# A helical minibinder on an MPN domain

The surface this binder covers, on an MPN domain-containing protein from Cyanophyceae, spans helices bearing nonpolar side chains and arginines, the edge of a sheet, and a loop displaying tryptophan and tyrosine. The 76-residue minibinder lays its first helix across this surface, with its second alongside the arginines.

Target sequence: MNLQISQQYLQQICQQVERHYPQESCGLLLGRVVAQVNCIVEIYPTENSWDEADLTAFAAVSGSASLGGSRRERYAIAPQTLLQVQRQARDRDLQIVGVYHSHPDHPASPSEFDRAIAWPQYSYLILSVLQGQVRDHRSWRLDEQHQFQEEKILYTNAAEIDKSL

Starting binder: MNAFQVALLAHLVRSIQVRGKLAKSKERKEELKNFEREVLDLPDLPKEKQRSLRKRLEKEGFSEKQLAILDEMINQ

Predicted starting complex, target first:
């Protein structure tokens, strides 16, 4: 299990999450799957919005009980935004292959909240932002026991992405 | 669509996509990929196709509570 991302997109993610510190930031990773590698073609920064209406709707459709965890480690992507991105990706023969989000002043390790809301097969790129600077980033994917396992990150440049499958 | 209907549709599409990624056969993967694309457009489809997809979702084992939200959208 691997995540493949260009250095340019990773730098854009780092800039976004540093600008929003100390608030959590998030976004979607769009791309293609090649031999269990989630190959990122585009990033989609999103607003980290978390309100009671979204929580109520999310709980109703997913069957989840409560969502716990630290507010600094929580993020939510509005359902309307998610649907919009799903449609845009389909139109370009891409798919959502993962999520990125920041952990202000916490390690680049998934929380119980991250695990509880996670989807199988998705890469979860977590960036630790300490005092306004990204200090670490790691990618995670659920195993068959619904437990996060760290996955290797393969770094590319834009020219090599054009050669990939 | 109201907040519940939007959330449901996004959830269904994601669920179908993940099932396609996990499916064992090439034929099932392609079937689920096509199904995902149709469900993504469900609000804009003719009523007969909406009902056909609703029946397909039930056969795929989505819950009665989820399908009830979908029924409200289809029957508007």
């Amino acid at each position: 299990m691997n995540l493949q991302i260009s250095q340019q997109y990773l730098q854009q993610i780092c800039q976004q999450v540093e600008r929003h510190y100390p608030q959590e930031s998030c976004g979607l990773l769009l791309g293609r799957v090649v031999a269990q590698v989630n190959c990122i073609v585009e990033i989609y920064p999103t607003e980290n919005s978390w309100d009671e209406a979204d929580l109520t709707a999310f709980a109703a459709v997913s069957g989840s009980a409560s969502l716990g965890g630290s507010r600094r480690e929580r993020y939510a992507i509005a359902p309307q935004t998610l649907l919009q991105v799903q449609r845009q990706a389909r139109d370009r023969d891409l798919q959502i292959v993962g999520v990125y989000h920041s952990h202000p002043d916490h390690p680049a390790s998934p929380s119980e909240f991250d695990r509880a809301i996670a989807w199988p097969q998705y890469s979860y790129l977590i960036l630790s932002v300490l005092q306004g600077q990204v200090r670490d980033h790691r990618s995670w994917r659920l195993d068959e026991q619904h437990q996060f396992q760290e996955e290797k990150i393969l770094y590319t440049n834009a020219a090599e992405i054009d050669k990939s499958l | 669509m109201n907040a519940f209907q939007v959330a449901l549709l996004a959830h269904l599409v994601r669920s179908i996509q993940v099932r396609g990624k996990l499916a064992k056969s090439k034929e099932r993967k392609e079937e689920l990929k096509n199904f995902e694309r149709e469900v993504l457009d469900l609000p804009d489809l003719p009523k007969e196709k909406q009902r056909s997809l609703r029946k397909r979702l039930e056969k795929e084992g989505f819950s009665e509570k989820q399908l009830a939200i979908l029924d409200e959208m289809i029957n508007q």

All structures and outcomes here are computed predictions, untested by experiment. Each candidate makes one or more edits to the baseline, the best binder so far.

## The target's helical face and sheet edge

L40A shortens a leucine in binder helix 2 that rests against target Q86, R87 and R90. With this edit, predicted association seems to deteriorate sharply. Alanine keeps the backbone hydrogen bond to target R87 but loses the packing, which suggests that covering these long polar side chains matters.

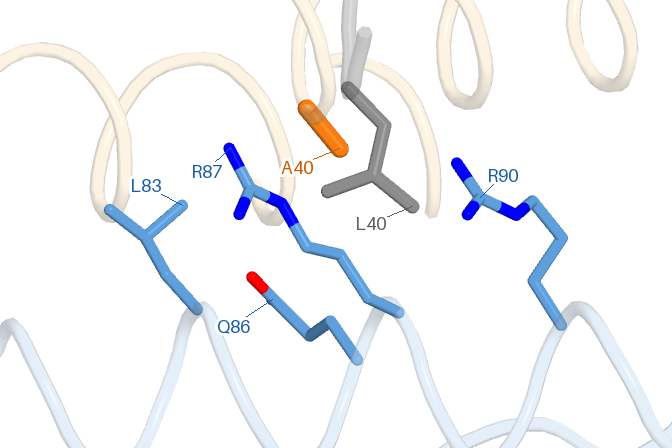
L40A beside target L83, Q86, R87 and R90, with the old side chain gray, the new one orange and target residues blue. Each close-up shows one of several predicted models, with close polar atoms joined by dashes; a bond that most other predictions lack is treated as absent in the text.

Q17R replaces a helix 1 glutamine that hydrogen-bonds to target Y122. Here the call is that predicted binding is far down. The binder can no longer be placed reliably, so its contacts are unknown. A longer, charged side chain may fit this polar site poorly.

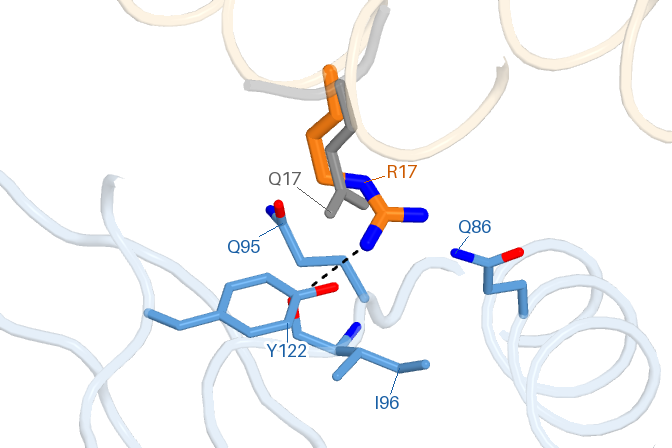
Q17R beside target Q86, Q95, I96 and Y122.

L9H alters a helix 1 leucine lying against target L83. If you make this edit, modelled binding stays about where it was, and the baseline stands. Histidine also reaches L83, so that contact apparently does not require leucine.

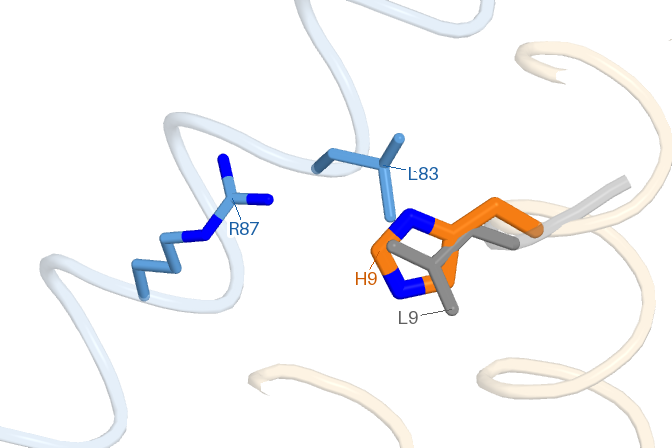
L9H beside target L83 and R87.

A10K+V18L+R37A+D41N spans two binder helices. In the baseline, A10 nestles against target L82 and L83, V18 touches target P120, and R37 and D41 form salt bridges with target D93 and R90, respectively. It would seem that these edits leave predicted affinity much lower. No dependable arrangement of the complex emerges. Crowding by lysine and loss of the salt bridges are plausible causes, but cannot be separated.

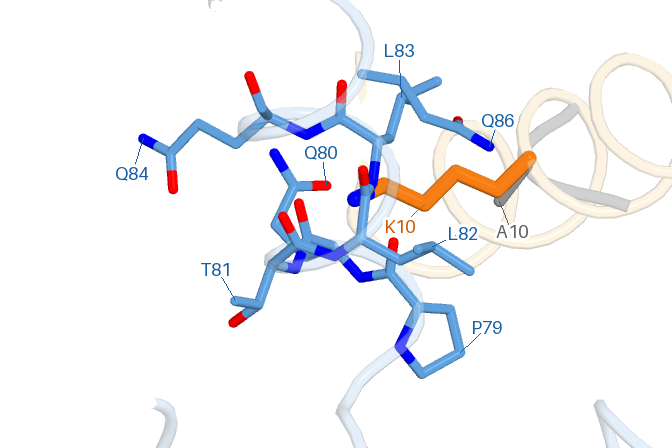
A10K, with the candidate laid onto the earlier design's pose, near target P79, L82, L83 and Q86.

L40G removes the side chain that covers target Q86, R87 and R90. With this edit, computed association seems to deteriorate, and the starting binder remains the baseline. As with alanine, the backbone hydrogen bond survives and lost packing is the likely cost. A new salt bridge from binder D44 to target R87 might explain why glycine suffers less.

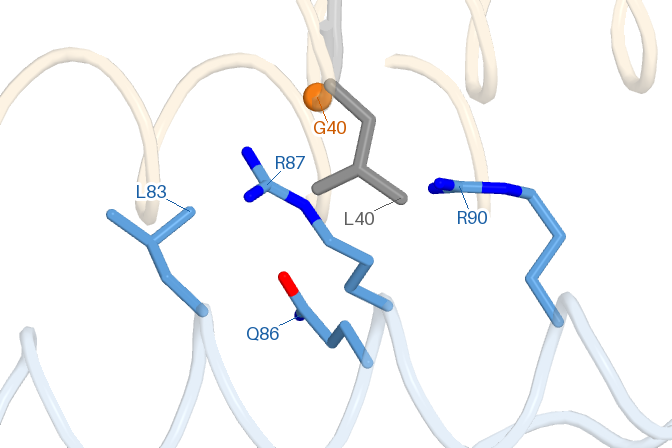
L40G beside target L83, Q86, R87 and R90.

## The aromatic loop and its surroundings

R14I changes a helix 1 arginine lying against target L82, W119 and Y122. The call for this edit is that predicted binding is up by a wide margin, and the candidate becomes the baseline. Isoleucine keeps both aromatic contacts, and binder Q17 now also packs against target Y122. A compact hydrocarbon probably suits these rings because it covers them without the cost of partly burying a charge.

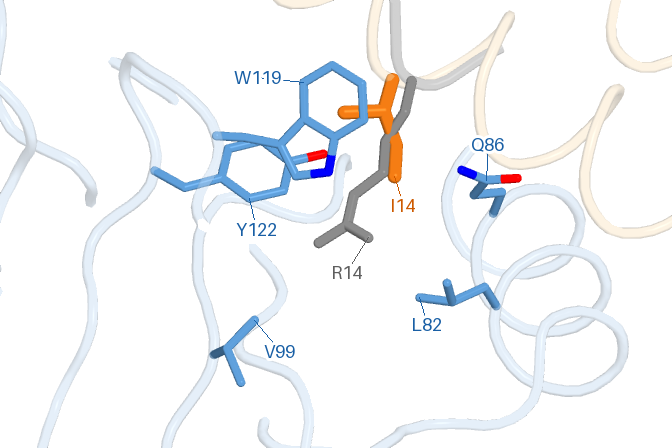
R14I beside target L82, W119 and Y122.

K21R, farther along helix 1, replaces a lysine that leans on target Q121. If you make this edit, expected binding goes up, and it is carried forward. Arginine retains that contact, reaches target V33, and hydrogen-bonds to target N38 and the backbone of Q121. Its broad guanidinium group can donate several hydrogen bonds, which apparently outweighs repulsion from nearby target R141.

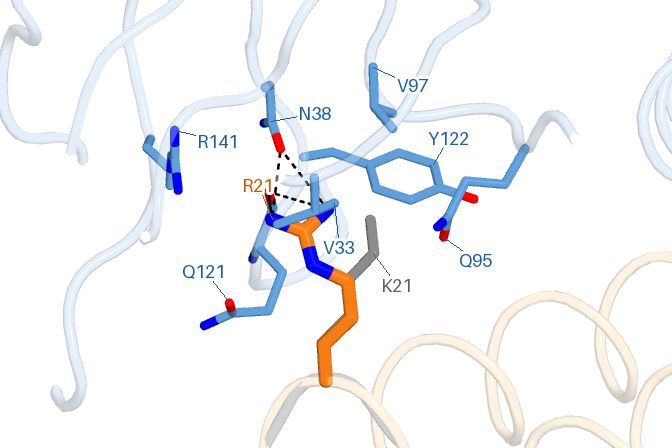
K21R beside target V33, N38, Q121 and R141.

S15E+R37H+L57A+Q66Y places an edit in each binder helix. Beforehand, S15 grazes target W119, R37 engages target R90 and D93, L57 has no lasting target contact, and Q66 hydrogen-bonds to the backbone of target V61. The set would seem to leave predicted affinity higher, and all four edits enter the baseline.

Binder E15 now rests on target W119, while H37 keeps its packing and backbone hydrogen bond with target R90 but gives up the salt bridge. Binder A57 stays out of the interface, Y66 only brushes target W119, and binder K65 takes over the bond to target V61. Fuller coverage of the tryptophan may help, though no single edit can be credited.

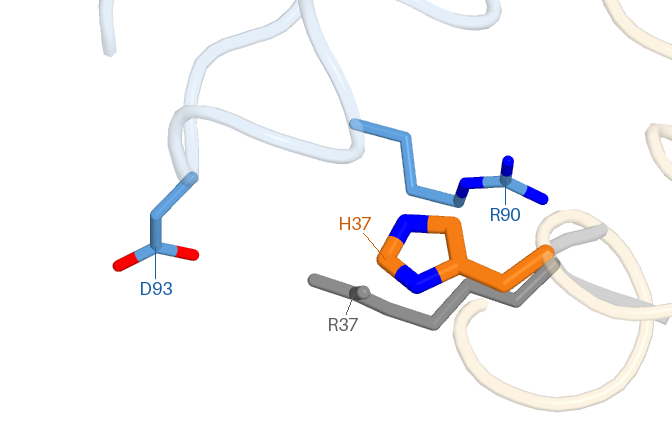
R37H beside target R90 and D93.

## Along the binder's first two helices

A10S adds a hydroxyl to the alanine that sits against target L82 and L83 and bonds through its backbone to target Q86. With this edit, predicted association seems to hold, and the baseline is unchanged. Serine makes the same contacts, probably because it is small enough for the same space.

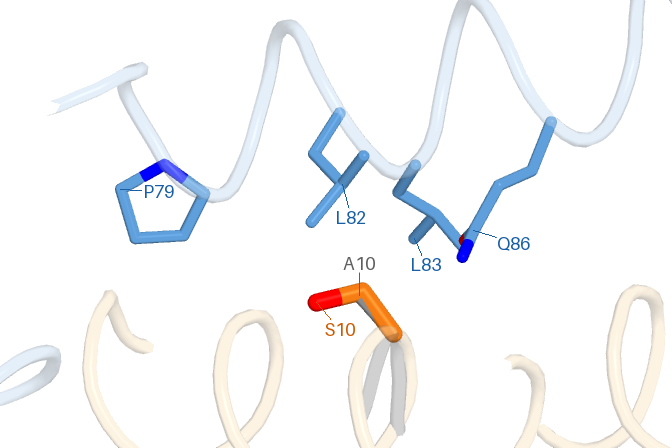
A10S beside target P79, L82, L83 and Q86.

V6K+I14R+H37R+L40I restores two arginines and changes two other nonpolar residues. Binder V6 touches target P79, Q80 and L83, I14 covers the aromatic pair, and H37 and L40 both meet target R90. Here the call is that computed binding is steeply down. K6 adds a hydrogen bond to target Q80, I40 keeps leucine's partners, and R37 regains its salt bridge while approaching the like charge of target R90. Reversing the favorable R14I edit is a likely cause, although the others may contribute.

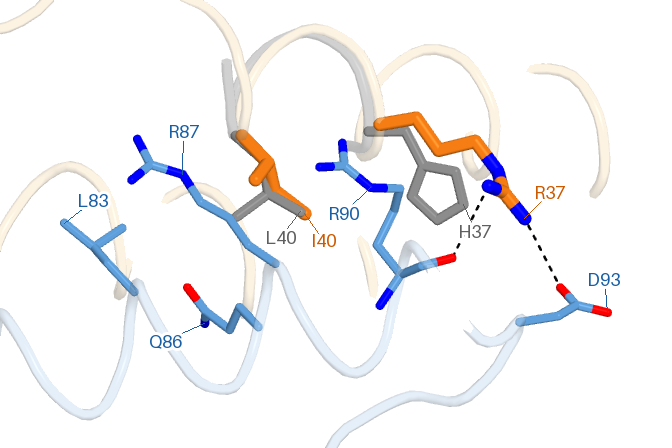
L40I and H37R beside target Q86, R87, R90 and D93.

I14R+R21G+H37R+D41E makes the same two reversions, removes the arginine bonded to target N38 and Q121, and lengthens the aspartate paired with target R90. If you make these edits, predicted binding goes far down. Neither G21 nor E41 holds a stable contact, and binder Q17 loses hydrogen bonds to target Q95 and I96. The damage probably reflects several losses together, including the undoing of two individually helpful edits.

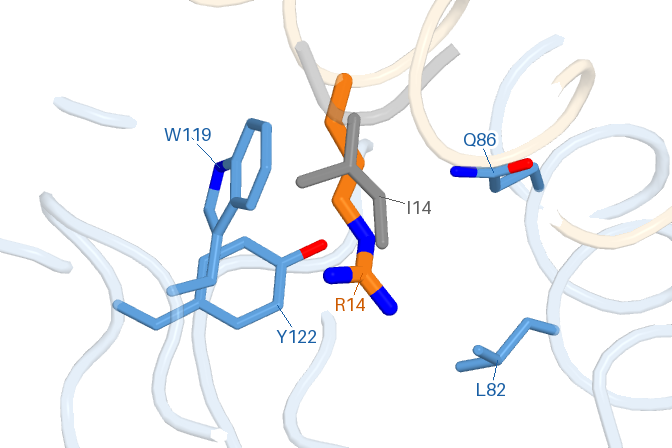
I14R beside target L82, Q86, W119 and Y122.

F4W+L9A+V18R+L22E changes helix 1 residues that touch target A60, L83, P120 and Q121, respectively. It would seem that this leaves modelled affinity much lower. W4 gains target A57 and A9 still meets L83, but R18 shifts from target P120 to Q121 and E22 disengages. Placing charges where nonpolar residues met the loop may be responsible, though no edit is tested alone.

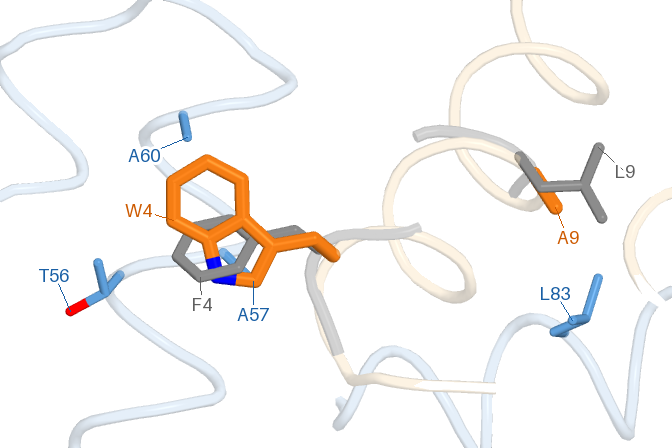
F4W and L9A beside target T56, A57, A60 and L83.

## The rim of the interface

K65R replaces the helix 4 lysine that hydrogen-bonds to the backbone of target V61. With this edit, computed association seems to hold, and the baseline keeps lysine. Arginine preserves the bond and adds packing against V61, suggesting that either donor serves.

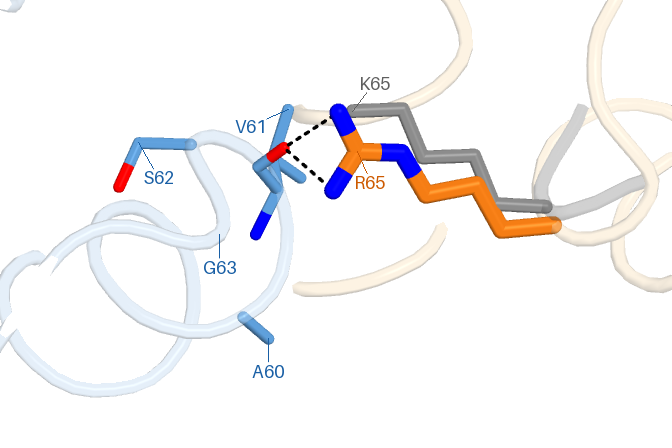
K65R beside target A60, V61, S62 and G63.

E15A trims the helix 1 glutamate resting on target W119. The call is that predicted binding is essentially flat, so glutamate stays. Alanine still touches the ring, which implies that the contact needs no negative charge.

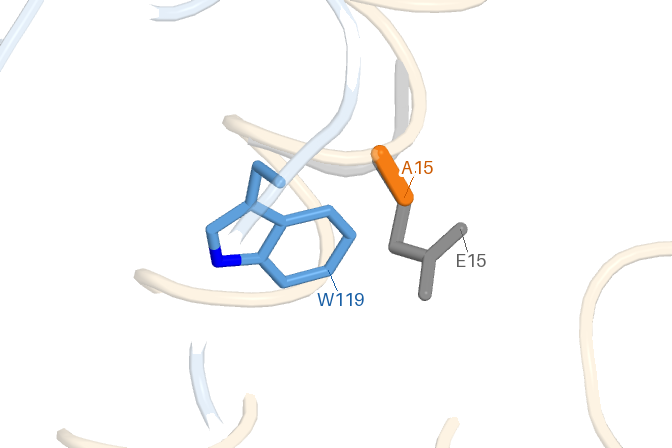
E15A beside target W119.

P43D replaces a helix 2 proline that only skims target R87. If you make this edit, expected binding stays roughly put, and it is not adopted. Aspartate forms a salt bridge with R87, but an exposed ion pair competes with water and may bring little net gain.

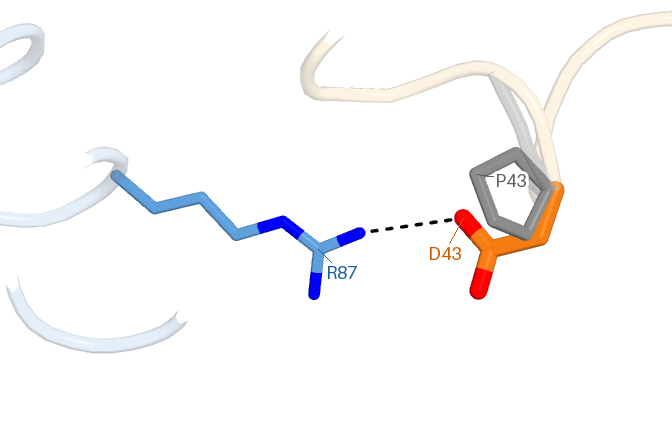
P43D beside target R87.

## What the target wants

The best design carries R14I+S15E+K21R+R37H+L57A+Q66Y. Its interface is modelled with confidence, and it is predicted to bind far better than the starting binder.

Final binder: MNAFQVALLAHLVIEIQVRGRLAKSKERKEELKNFEHEVLDLPDLPKEKQRSLRKRAEKEGFSEKYLAILDEMINQ

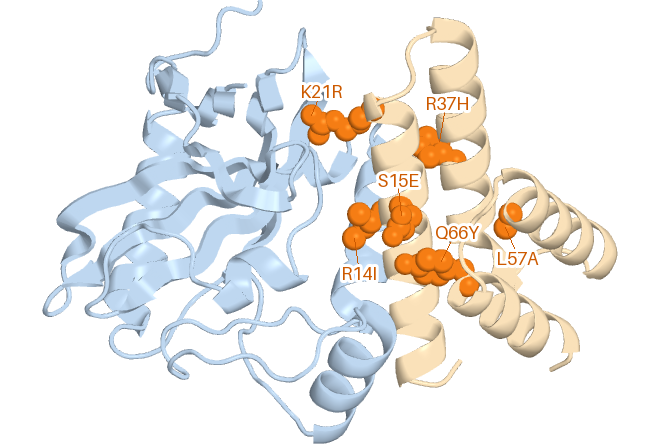
The whole final complex, with the target pale blue, the binder pale orange and side chains that differ from the start as orange spheres.

The predictions favor a compact nonpolar residue at binder position 14 against target W119 and Y122, and an arginine at 21 bonding to target N38 and the Q121 backbone. They also favor keeping glutamine at 17, among target Q95, I96 and Y122, and leucine's bulk at 40, across target Q86, R87 and R90.

Binder position 10 accepts small alanine or serine, and positions 9, 15, 43 and 65 tolerate the single edits tried, without a clear predicted gain. The choices to avoid are arginine at 14 or 17 and a truncated side chain at 40. Less certainly, since they appear only in combinations, the predictions also discourage charges at binder positions 10, 18 and 22.